Q: The target is a ferrous iron transporter FeoA-like domain-containing protein from unclassified Chloroflexota.

Target sequence: MQSLPVIPLADLKSGESATISALKAGRNINARLSTLGFTPGVMIYMTHNYGHGPIVVTVRDTRIALGRGEAQTILVTREKE

Starting antibody Fv: VH: EVKLEESGGGLVQPGGSMKLSCAASGFDFSKYEMDWVRQSPEKGLEWVAEIQRPFGKLAIHYAESVKGRFTVSRDDSKSSVYLQMNSLRAEDTGIYYCSGDVFAYWGQGTLVTVSA VL: QVVLTQSPGIMSASPGEKVTITCSASSSVMAIYWFQQKPGTSPKLWIYSTSTLMSGVPARFRGSGSGTSYSLTISRMEAEDAATYYCQQNMQSPQTFGGGTKLEIK

The two are predicted to dock like this:
Amino acid sequence: MQSLPVIPLADLKSGESATISALKAGRNINARLSTLGFTPGVMIYMTHNYGHGPIVVTVRDTRIALGRGEAQTILVTREKE
Amino acid sequence: EVKLEESGGGLVQPGGSMKLSCAASGFDFSKYEMDWVRQSPEKGLEWVAEIQRPFGKLAIHYAESVKGRFTVSRDDSKSSVYLQMNSLRAEDTGIYYCSGDVFAYWGQGTLVTVSA
Amino acid sequence: QVVLTQSPGIMSASPGEKVTITCSASSSVMAIYWFQQKPGTSPKLWIYSTSTLMSGVPARFRGSGSGTSYSLTISRMEAEDAATYYCQQNMQSPQTFGGGTKLEIK
């Protein structure tokens, strides 16, 4: 079995895709992220990450902005290269 | 160097049609959101449409004022974005800009005049 | 949709004066972008994510704010800063722009 690196969503670059592996925030923050559709197994496309400020992702044709702090708590596995 | 160049503008009668093109170079076009933005003295800057290709599938959104009349498309092999405008109205008059990477890059604009 | 209201619509400033332009959102947004536009040219992204200056933007520019209240500040006006400034939110669709602030040099 080949293990792809797990990284914070905040480290995914614009134009890259990944799949959510885990949420590592506190209970209240995880519940909010899950309500927004961030649950394990969901595919994410990074629409915009300039390295500062909020990120914008696309999940099933829906644009969602996240604070960088929240993005640090969402762990993703990149698509195979 | 990133370059965006719009073309296809001109004079058109109300109810007419026009297709704008935007040619891009200097970046990996396929990875980035592309947008159309227009500008007029009356309304200032107005977002018109966005187009992305997440997971190989188009994701497209339009401003309510153009929905059903305008169609945005992209051809990644030609690094080009298009805006098909139908049923044009006087209020569609303006300079149309192509913008990339969430408004980081802008073309020079092309003038569209809708007048009887 | 998020309506952005800029104030003032037009202002003048003498060289060396502090300039503040405001952008008010009808509902909370995560960040505001600012664009500079001079006559006969396309808009330029000037400040992104509320407070981060684009490369080449003079350090006298500052962006700040959160929630529904944002501002662009020039600590000391220079003649080259005369332009129209637009705020924009692009965090949620539809993306919207403010009406612009025309800044003139006295």
């Amino acid at each position: 079995m080949q293990s792809l690196p797990v990284i914070p969503l905040a480290d995914l670059k614009s134009g890259e895709s990944a799949t959510i592996s885990a949420l590592k925030a506190g209970r209240n923050i995880n519940a909010r992220l899950s309500t927004l559709g961030f649950t394990p197994g969901v595919m994410i496309y990074m629409t915009h990450n300039y390295g500062h400020g909020p990120i914008v992702v696309t999940v099933r044709d829906t644009r969602i902005a996240l604070g960088r702090g929240e993005a640090q708590t969402i762990l993703v596995t990149r698509e195979k290269e | 160097e990133v370059k965006l160049e719009e073309s296809g503008g001109g004079l058109v009668q109300p109810g007419g049609s026009m297709k704008l093109s935007c040619a891009a170079s200097g970046f990996d076009f396929s990875k980035y959101e592309m947008d159309w933005v227009r500008q007029s003295p009356e309304k200032g800057l107005e977002w018109v449409a966005e187009i992305q290709r997440p997971f190989g599938k188009l994701a497209i959104h339009y401003a309510e004022s153009v929905k059903g009349r305008f169609t945005v498309s992209r051809d990644d092999s030609k690094s080009s974005v298009y805006l098909q405008m139908n049923s044009l109205r006087a209020e569609d008059t303006g300079i149309y800009y192509c913008s990339g990477d969430v408004f980081a890059y802008w073309g020079q604009g092309t003038l569209v005049t809708v007048s009887a | 949709q998020v309506v952005l209201t800029q104030s003032p619509g037009i202002m003048s400033a003498s060289p060396g004066e502090k300039v503040t332009i405001t952008c008010s959102a009808s509902s909370s947004v995560m960040a505001i972008y600012w664009f500079q536009q001079k006559p006969g040219t396309s808009p330029k992204l000037w400040i992104y994510s509320t407070s981060t200056l684009m490369s080449g933007v003079p350090a006298r520019f500052r962006g700040s704010g959160s929630g529904t209240s944002y501002s662009l500040t020039i600590s000391r006006m220079e003649a080259e800063d005369a332009a129209t400034y637009y705020c924009q939110q692009n965090m949620q669709s539809p993306q919207t722009f403010g009406g612009g602030t025309k800044l003139e040099i006295k």

A: All structures and outcomes here are computational predictions, not assay measurements.

Q: With each chain numbered sequentially, is binding diminished in the design with light-chain M30G, M54P and M91Y?

A: Yes, predicted binding is greatly diminished, so the starting design remains the parent. There, light-chain M30 rests against target P54, A65 and L66, and light-chain M91 against target P54, V56 and A65, while light-chain M54 has no steady contact. The variant cannot be placed reliably. Disrupted hydrophobic packing is plausible, but no mutation is isolated.

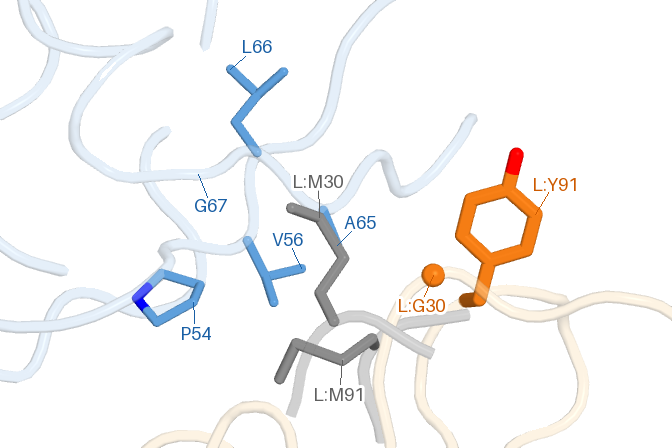
Light-chain M91Y and M30G beside target P54, V56, A65 and L66, with old side chains gray, new ones orange and target residues blue. These views use one predicted model apiece and draw its polar contacts as dashes; only those that persist from model to model count as bonds in the text.

Q: How would you describe the impact of heavy-chain E50D?

A: Negligible, by prediction, and the parent stays. The shorter aspartate keeps the salt bridge to target R63, suggesting that either acid can reach it. Elsewhere, heavy-chain F55 trades packing against target Y45 for contacts with S17 and A18.

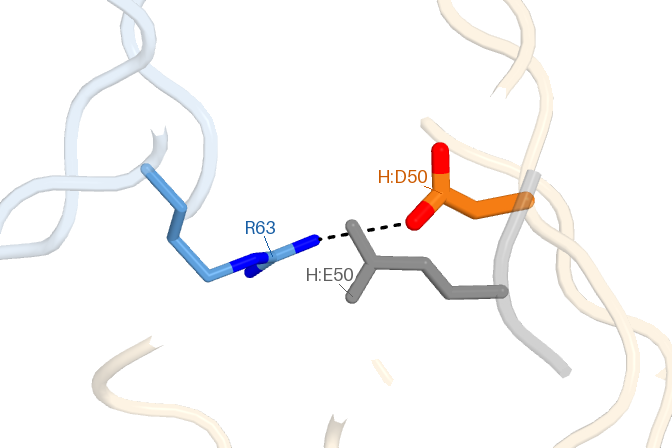
Heavy-chain E50D beside target R63.

Q: Does the heavy-chain P54S design bind more tightly than the parent?

A: No; modelled binding is much weaker. The proline lies against target Y45, and with serine no dependable pose emerges. Serine offers less nonpolar surface and frees the backbone, so both packing and loop shape may suffer.

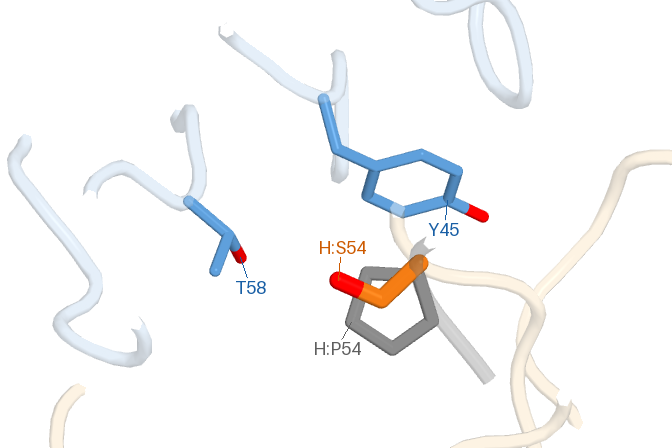
Heavy-chain P54S with target Y45 and T58.

Q: Does the heavy-chain E33Q design hold on to the target more tightly?

A: Seemingly not; its predicted grip loosens. The glutamate forms a salt bridge with target R63, whereas the variant has no trustworthy pose. Glutamine is similar in size but neutral, which points to the charge as the useful feature.

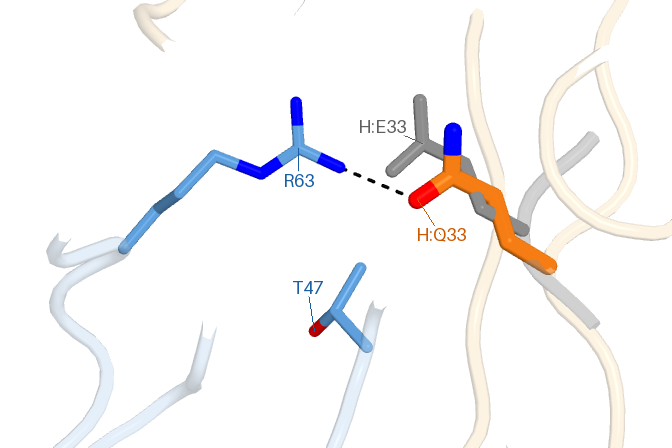
Heavy-chain E33Q with target T47 and R63.

Q: Is binding diminished with heavy-chain Y32E, R53S and A104P?

A: Yes, sharply, in the prediction. The original contacts are faint: heavy-chain Y32 grazes target S14 and Y45, heavy-chain R53 target Y45, and heavy-chain A104 target Y50. They do little to explain why the variant finds no convincing placement; altered loop shapes are one possibility.

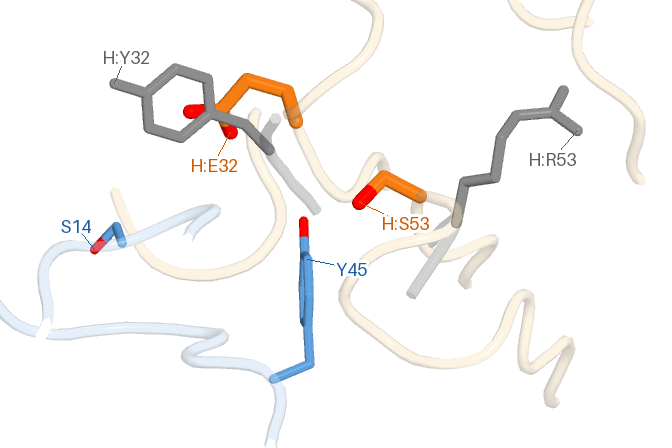
Heavy-chain Y32E and R53S, laid onto the parent's pose, near target S14 and Y45.

Q: What is the impact of light-chain A31I on binding?

A: Strongly positive, as computed, and this design becomes the parent. Alanine touched target P54; isoleucine meets target A65, and its larger, branched side chain probably fills that hydrophobic patch better. Other contacts shift too. Heavy-chain F55 and D101 gain hydrogen bonds to target S17 and S14 respectively, and heavy-chain V102 meets target T47, while heavy-chain Q52 loses its hydrogen bonds to target T47 and T58.

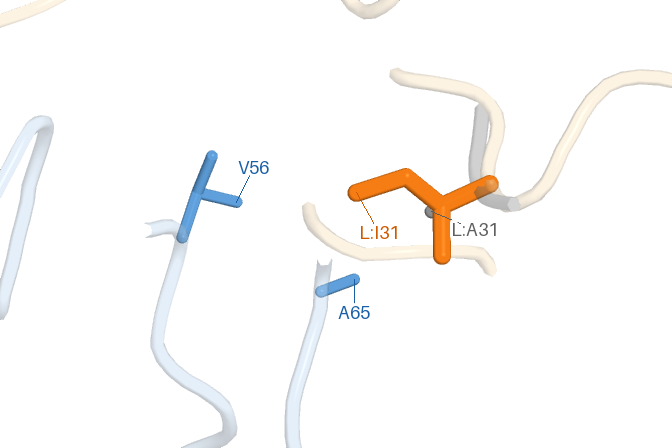
Light-chain A31I near target V56 and A65, with the old binder laid onto the new pose.

Q: With heavy-chain Y32M, D101R and A104E, does the design bind more tightly than this new parent?

A: No; predicted binding is far weaker. Heavy-chain M32 drops the tyrosine's contact with target S14. Heavy-chain D101 hydrogen-bonded to target S14 and, through backbone, to Y50, which it also leaned against; arginine merely touches S14. Heavy-chain 104 still meets target Y50. The losses at the first two positions are the likelier causes.

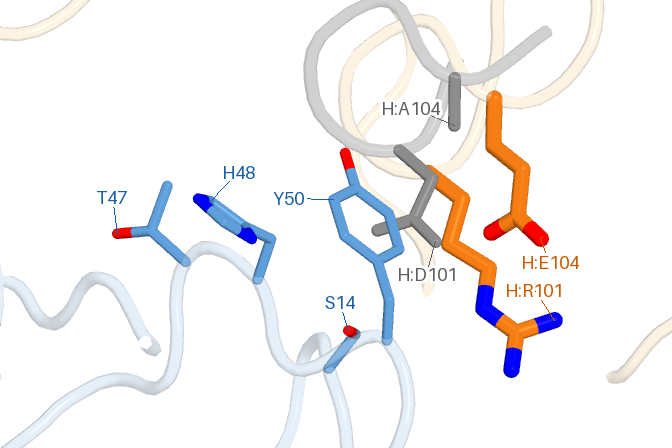
Heavy-chain D101R and A104E with target S14, T47, H48 and Y50.

Q: Does light-chain M91T give a tighter hold?

A: Seemingly not; the modelled grip loosens greatly. Methionine spreads across target V56, R63, I64 and A65. Threonine, short and partly polar, probably cannot cover that surface, and the variant has no reliable pose.

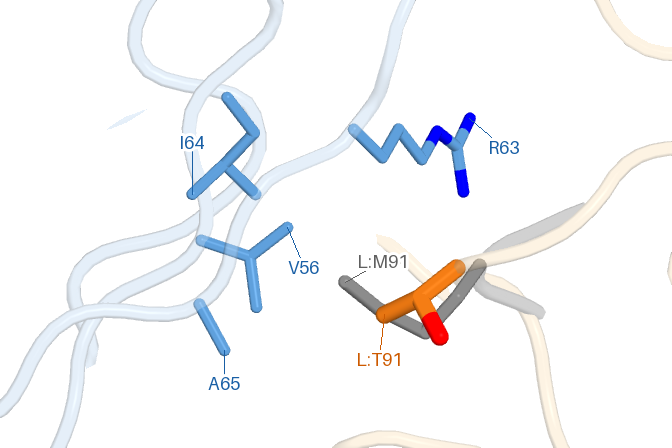
Light-chain M91T with target V56, R63, I64 and A65.

Q: Is binding diminished with heavy-chain V102L plus light-chain I31A and S93R?

A: Yes, computed binding falls steeply. Leucine keeps valine's contacts with target T47, H48 and Y50 and adds V56. Light-chain R93 gains a hydrogen bond to the target's D61 backbone but approaches the positively charged target R63. Light-chain 31, back to alanine, loses target A65. That reversal undoes a large gain, making it the leading suspect, though not a proven one.

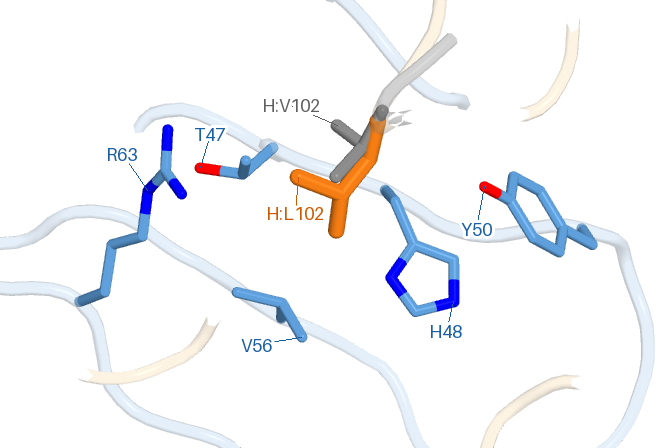
Heavy-chain V102L among target T47, H48, Y50 and V56.

Q: How do heavy-chain F55W and A104P with light-chain Y48L affect binding?

A: Very negatively, by prediction. In the parent, heavy-chain F55 nestles among target S17, A18, M43, I44 and E79, and heavy-chain A104 touches target Y50. Light-chain Y48, a framework residue, lies against target H48 and Y50 and hydrogen-bonds to the G53 backbone. The variant's pose is uncertain; tryptophan's bulk, proline's rigidity or the missing tyrosine could each be responsible.

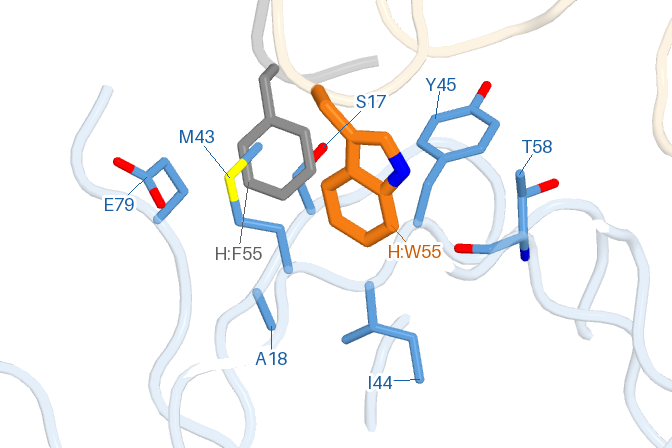
Heavy-chain F55W, laid onto the parent's pose, near target S17, A18, M43, I44 and E79.

Q: Does the light-chain N90D design bind more tightly than the parent?

A: No; binding is expected to be much weaker. The parent has a backbone hydrogen bond to target R63 here, and the variant cannot be placed with confidence. That contact alone does not explain the drop, but a nearby arginine evidently does not guarantee that an acid will help.

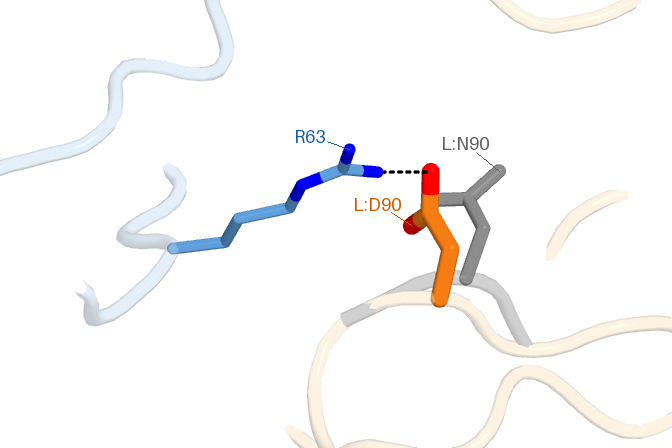
Light-chain N90D beside target R63.

Q: Do heavy-chain P54H and A104E with light-chain M30K tighten the hold?

A: Seemingly not; the predicted grip is far looser. The parent sets heavy-chain P54 against target Y45, heavy-chain A104 against target Y50, and light-chain M30 against target I64 and A65. No credible pose remains. Replacing this proline has already proved costly in the predictions, and lysine's charge may suit the nonpolar patch poorly.

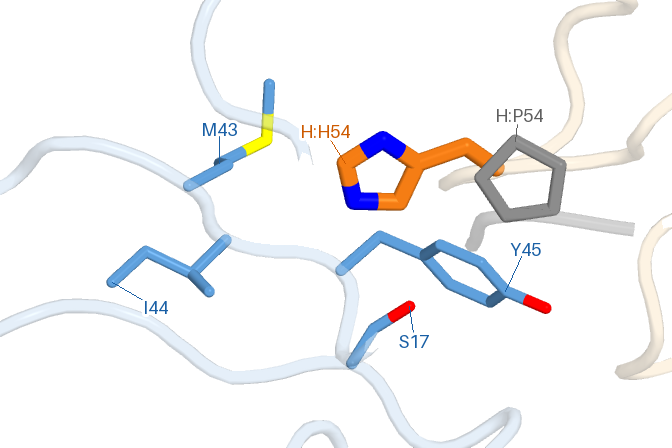
Heavy-chain P54H with target S17, M43, I44 and Y45.

Q: Is binding diminished by light-chain M91Y alone?

A: Yes, modelled binding is severely diminished. Methionine's fit against target V56, R63, I64 and A65 gives way to an unresolved pose. Since both small threonine and bulky tyrosine fare badly, this site seems to prefer a slender, flexible, nonpolar side chain.

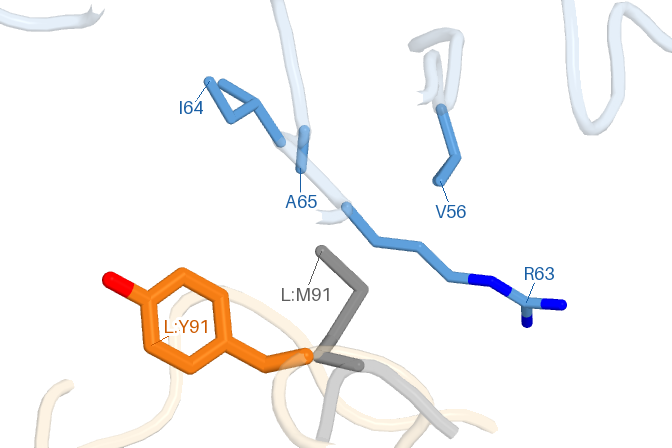
Light-chain M91Y, laid onto the parent's pose, with target V56, R63, I64 and A65.

Q: How would you describe the impact of heavy-chain K31R and A104E with light-chain S93R?

A: Positive, the prediction says, and all three pass into the new parent. Heavy-chain R31 keeps lysine's contact with target G15 and loses a backbone hydrogen bond to Y45, but reaches E16 and hydrogen-bonds to the S14 backbone. Heavy-chain E104 still rests on target Y50. Where serine had no steady partner, light-chain R93 forms a salt bridge with target D61, despite the like charge of target R63 nearby. The arginines' contacts may explain the gain, but none of the three is isolated, and the latter two mutations also appear in poorer designs.

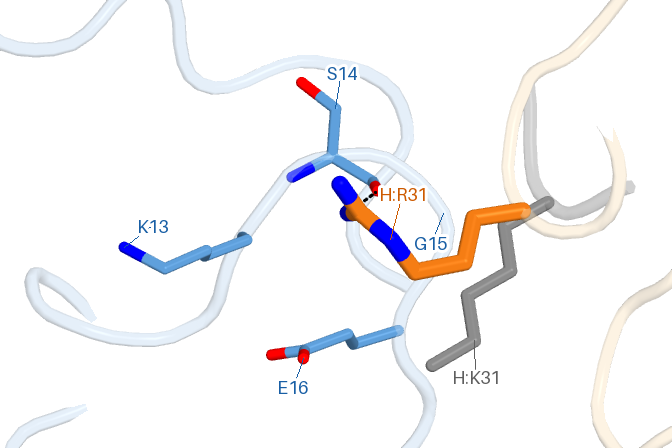
Heavy-chain K31R with target K13, S14, G15 and E16.

Q: Does the heavy-chain F55P design bind more tightly than that parent?

A: No; computed binding is far weaker. Phenylalanine covers target S17, M43 and I44, with a backbone hydrogen bond to S17. Proline removes the aromatic ring and constrains the backbone, either of which could explain the lack of a dependable pose.

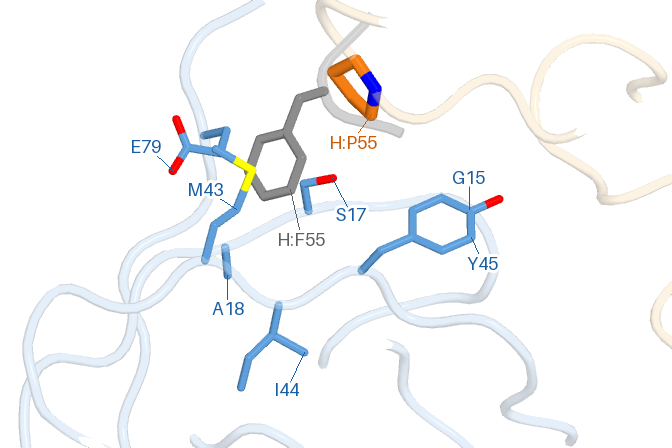
Heavy-chain F55P near target S17, M43, I44 and Y45.

Q: Does a design with heavy-chain V102T and light-chain I31W and Y33E hold on more tightly?

A: Seemingly not; its modelled grip slackens greatly. Threonine hydrogen-bonds to the target's T47 backbone but gives up valine's packing against T47 and H48. Tryptophan meets target P54 and V56 instead of A65. Light-chain Y33 both touched and hydrogen-bonded to target H48, which glutamate only brushes. Heavy-chain D101 also loses its bond to target S14 and its packing against Y50. Poorer coverage of target H48 and Y50 may outweigh the new contacts.

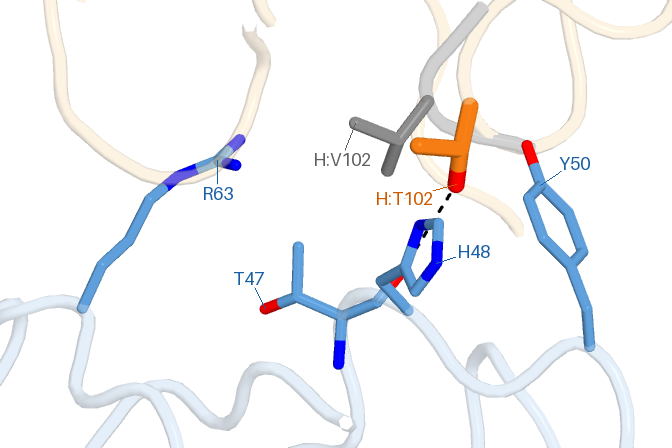
Heavy-chain V102T with target T47, H48, Y50 and R63.

Q: Is binding diminished with heavy-chain E33Q and V102Q plus light-chain Y33W?

A: Yes, greatly, as predicted. Heavy-chain Q33 loses the salt bridge to target R63. Heavy-chain Q102 gains a hydrogen bond to the target's T47 backbone but leaves H48, while light-chain W33 touches target H48 without tyrosine's hydrogen bond. Heavy-chain E33Q is unfavorable alone, so it probably contributes.

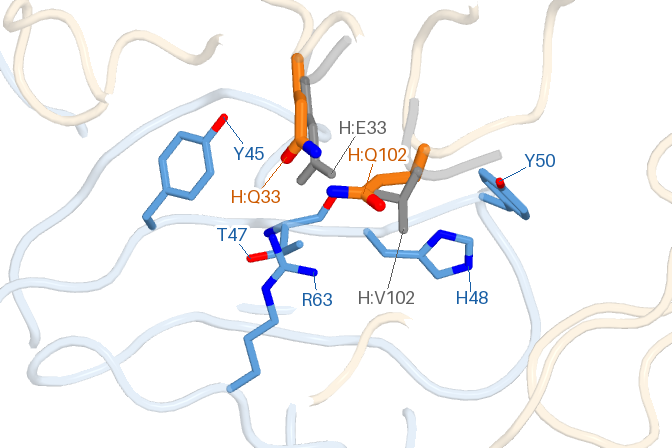
Heavy-chain V102Q and E33Q with target T47, H48, Y50 and R63.

Q: What impact do heavy-chain E33R, F55I and D101N have?

A: A strongly negative one, by prediction, so the parent stays. Arginine puts a positive charge where glutamate paired with target R63. Isoleucine removes the ring lying against target S17, M43 and I44, and asparagine neutralizes the aspartate contacting target S14 and Y50. Charge repulsion is plausible, but without a reliable pose or separate mutations the cause stays open.

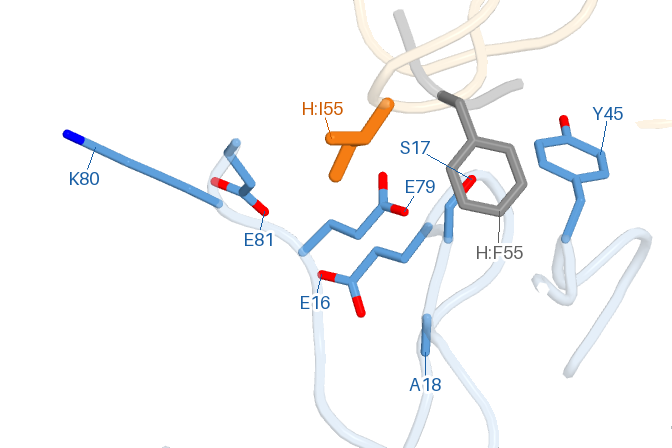
Heavy-chain F55I near target S17, A18, Y45 and E79.

Q: Which design is best overall?

A: The one carrying heavy-chain K31R and A104E with light-chain A31I and S93R. Its predicted binding is far better than the starting design's, with moderate confidence in the modelled interface.

Its sequence: VH: EVKLEESGGGLVQPGGSMKLSCAASGFDFSRYEMDWVRQSPEKGLEWVAEIQRPFGKLAIHYAESVKGRFTVSRDDSKSSVYLQMNSLRAEDTGIYYCSGDVFEYWGQGTLVTVSA VL: QVVLTQSPGIMSASPGEKVTITCSASSSVMIIYWFQQKPGTSPKLWIYSTSTLMSGVPARFRGSGSGTSYSLTISRMEAEDAATYYCQQNMQRPQTFGGGTKLEIK

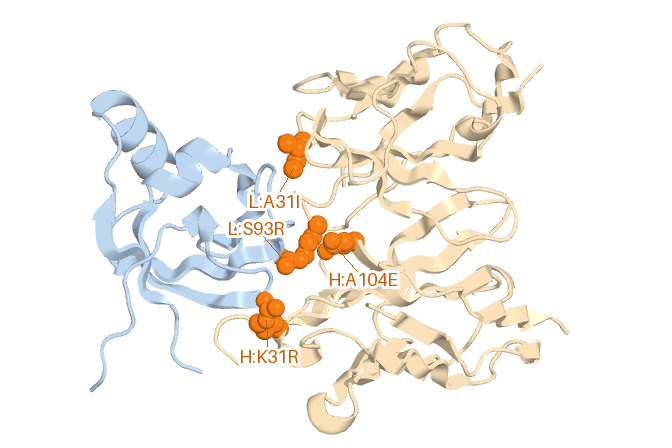
The whole final complex, with the target pale blue, the binder pale orange and side chains that differ from the start as orange spheres.

Q: What does this target want from a binder?

A: The predictions favor nonpolar coverage of target V56, I64 and A65. Light-chain I31 and M91 have the clearest support, with light-chain M30 alongside. Target R63 favors acidic partners: glutamate at heavy-chain 33, and either glutamate or aspartate at heavy-chain 50. The target's M43 to Y45 strand suits the rigid heavy-chain P54 and aromatic heavy-chain F55.

Evidence from combined mutations is less direct. It favors keeping heavy-chain D101 and V102 and light-chain Y33 and Y48 around target H48 and Y50, where they supply packing and hydrogen bonds. It also supports arginines at heavy-chain 31 and light-chain 93, facing target S14 and D61 respectively, together with heavy-chain E104.

The predictions argue against neutralizing heavy-chain E33, replacing heavy-chain P54 or F55, putting aspartate at light-chain 90, or swapping light-chain M91 for a short polar or bulky aromatic side chain.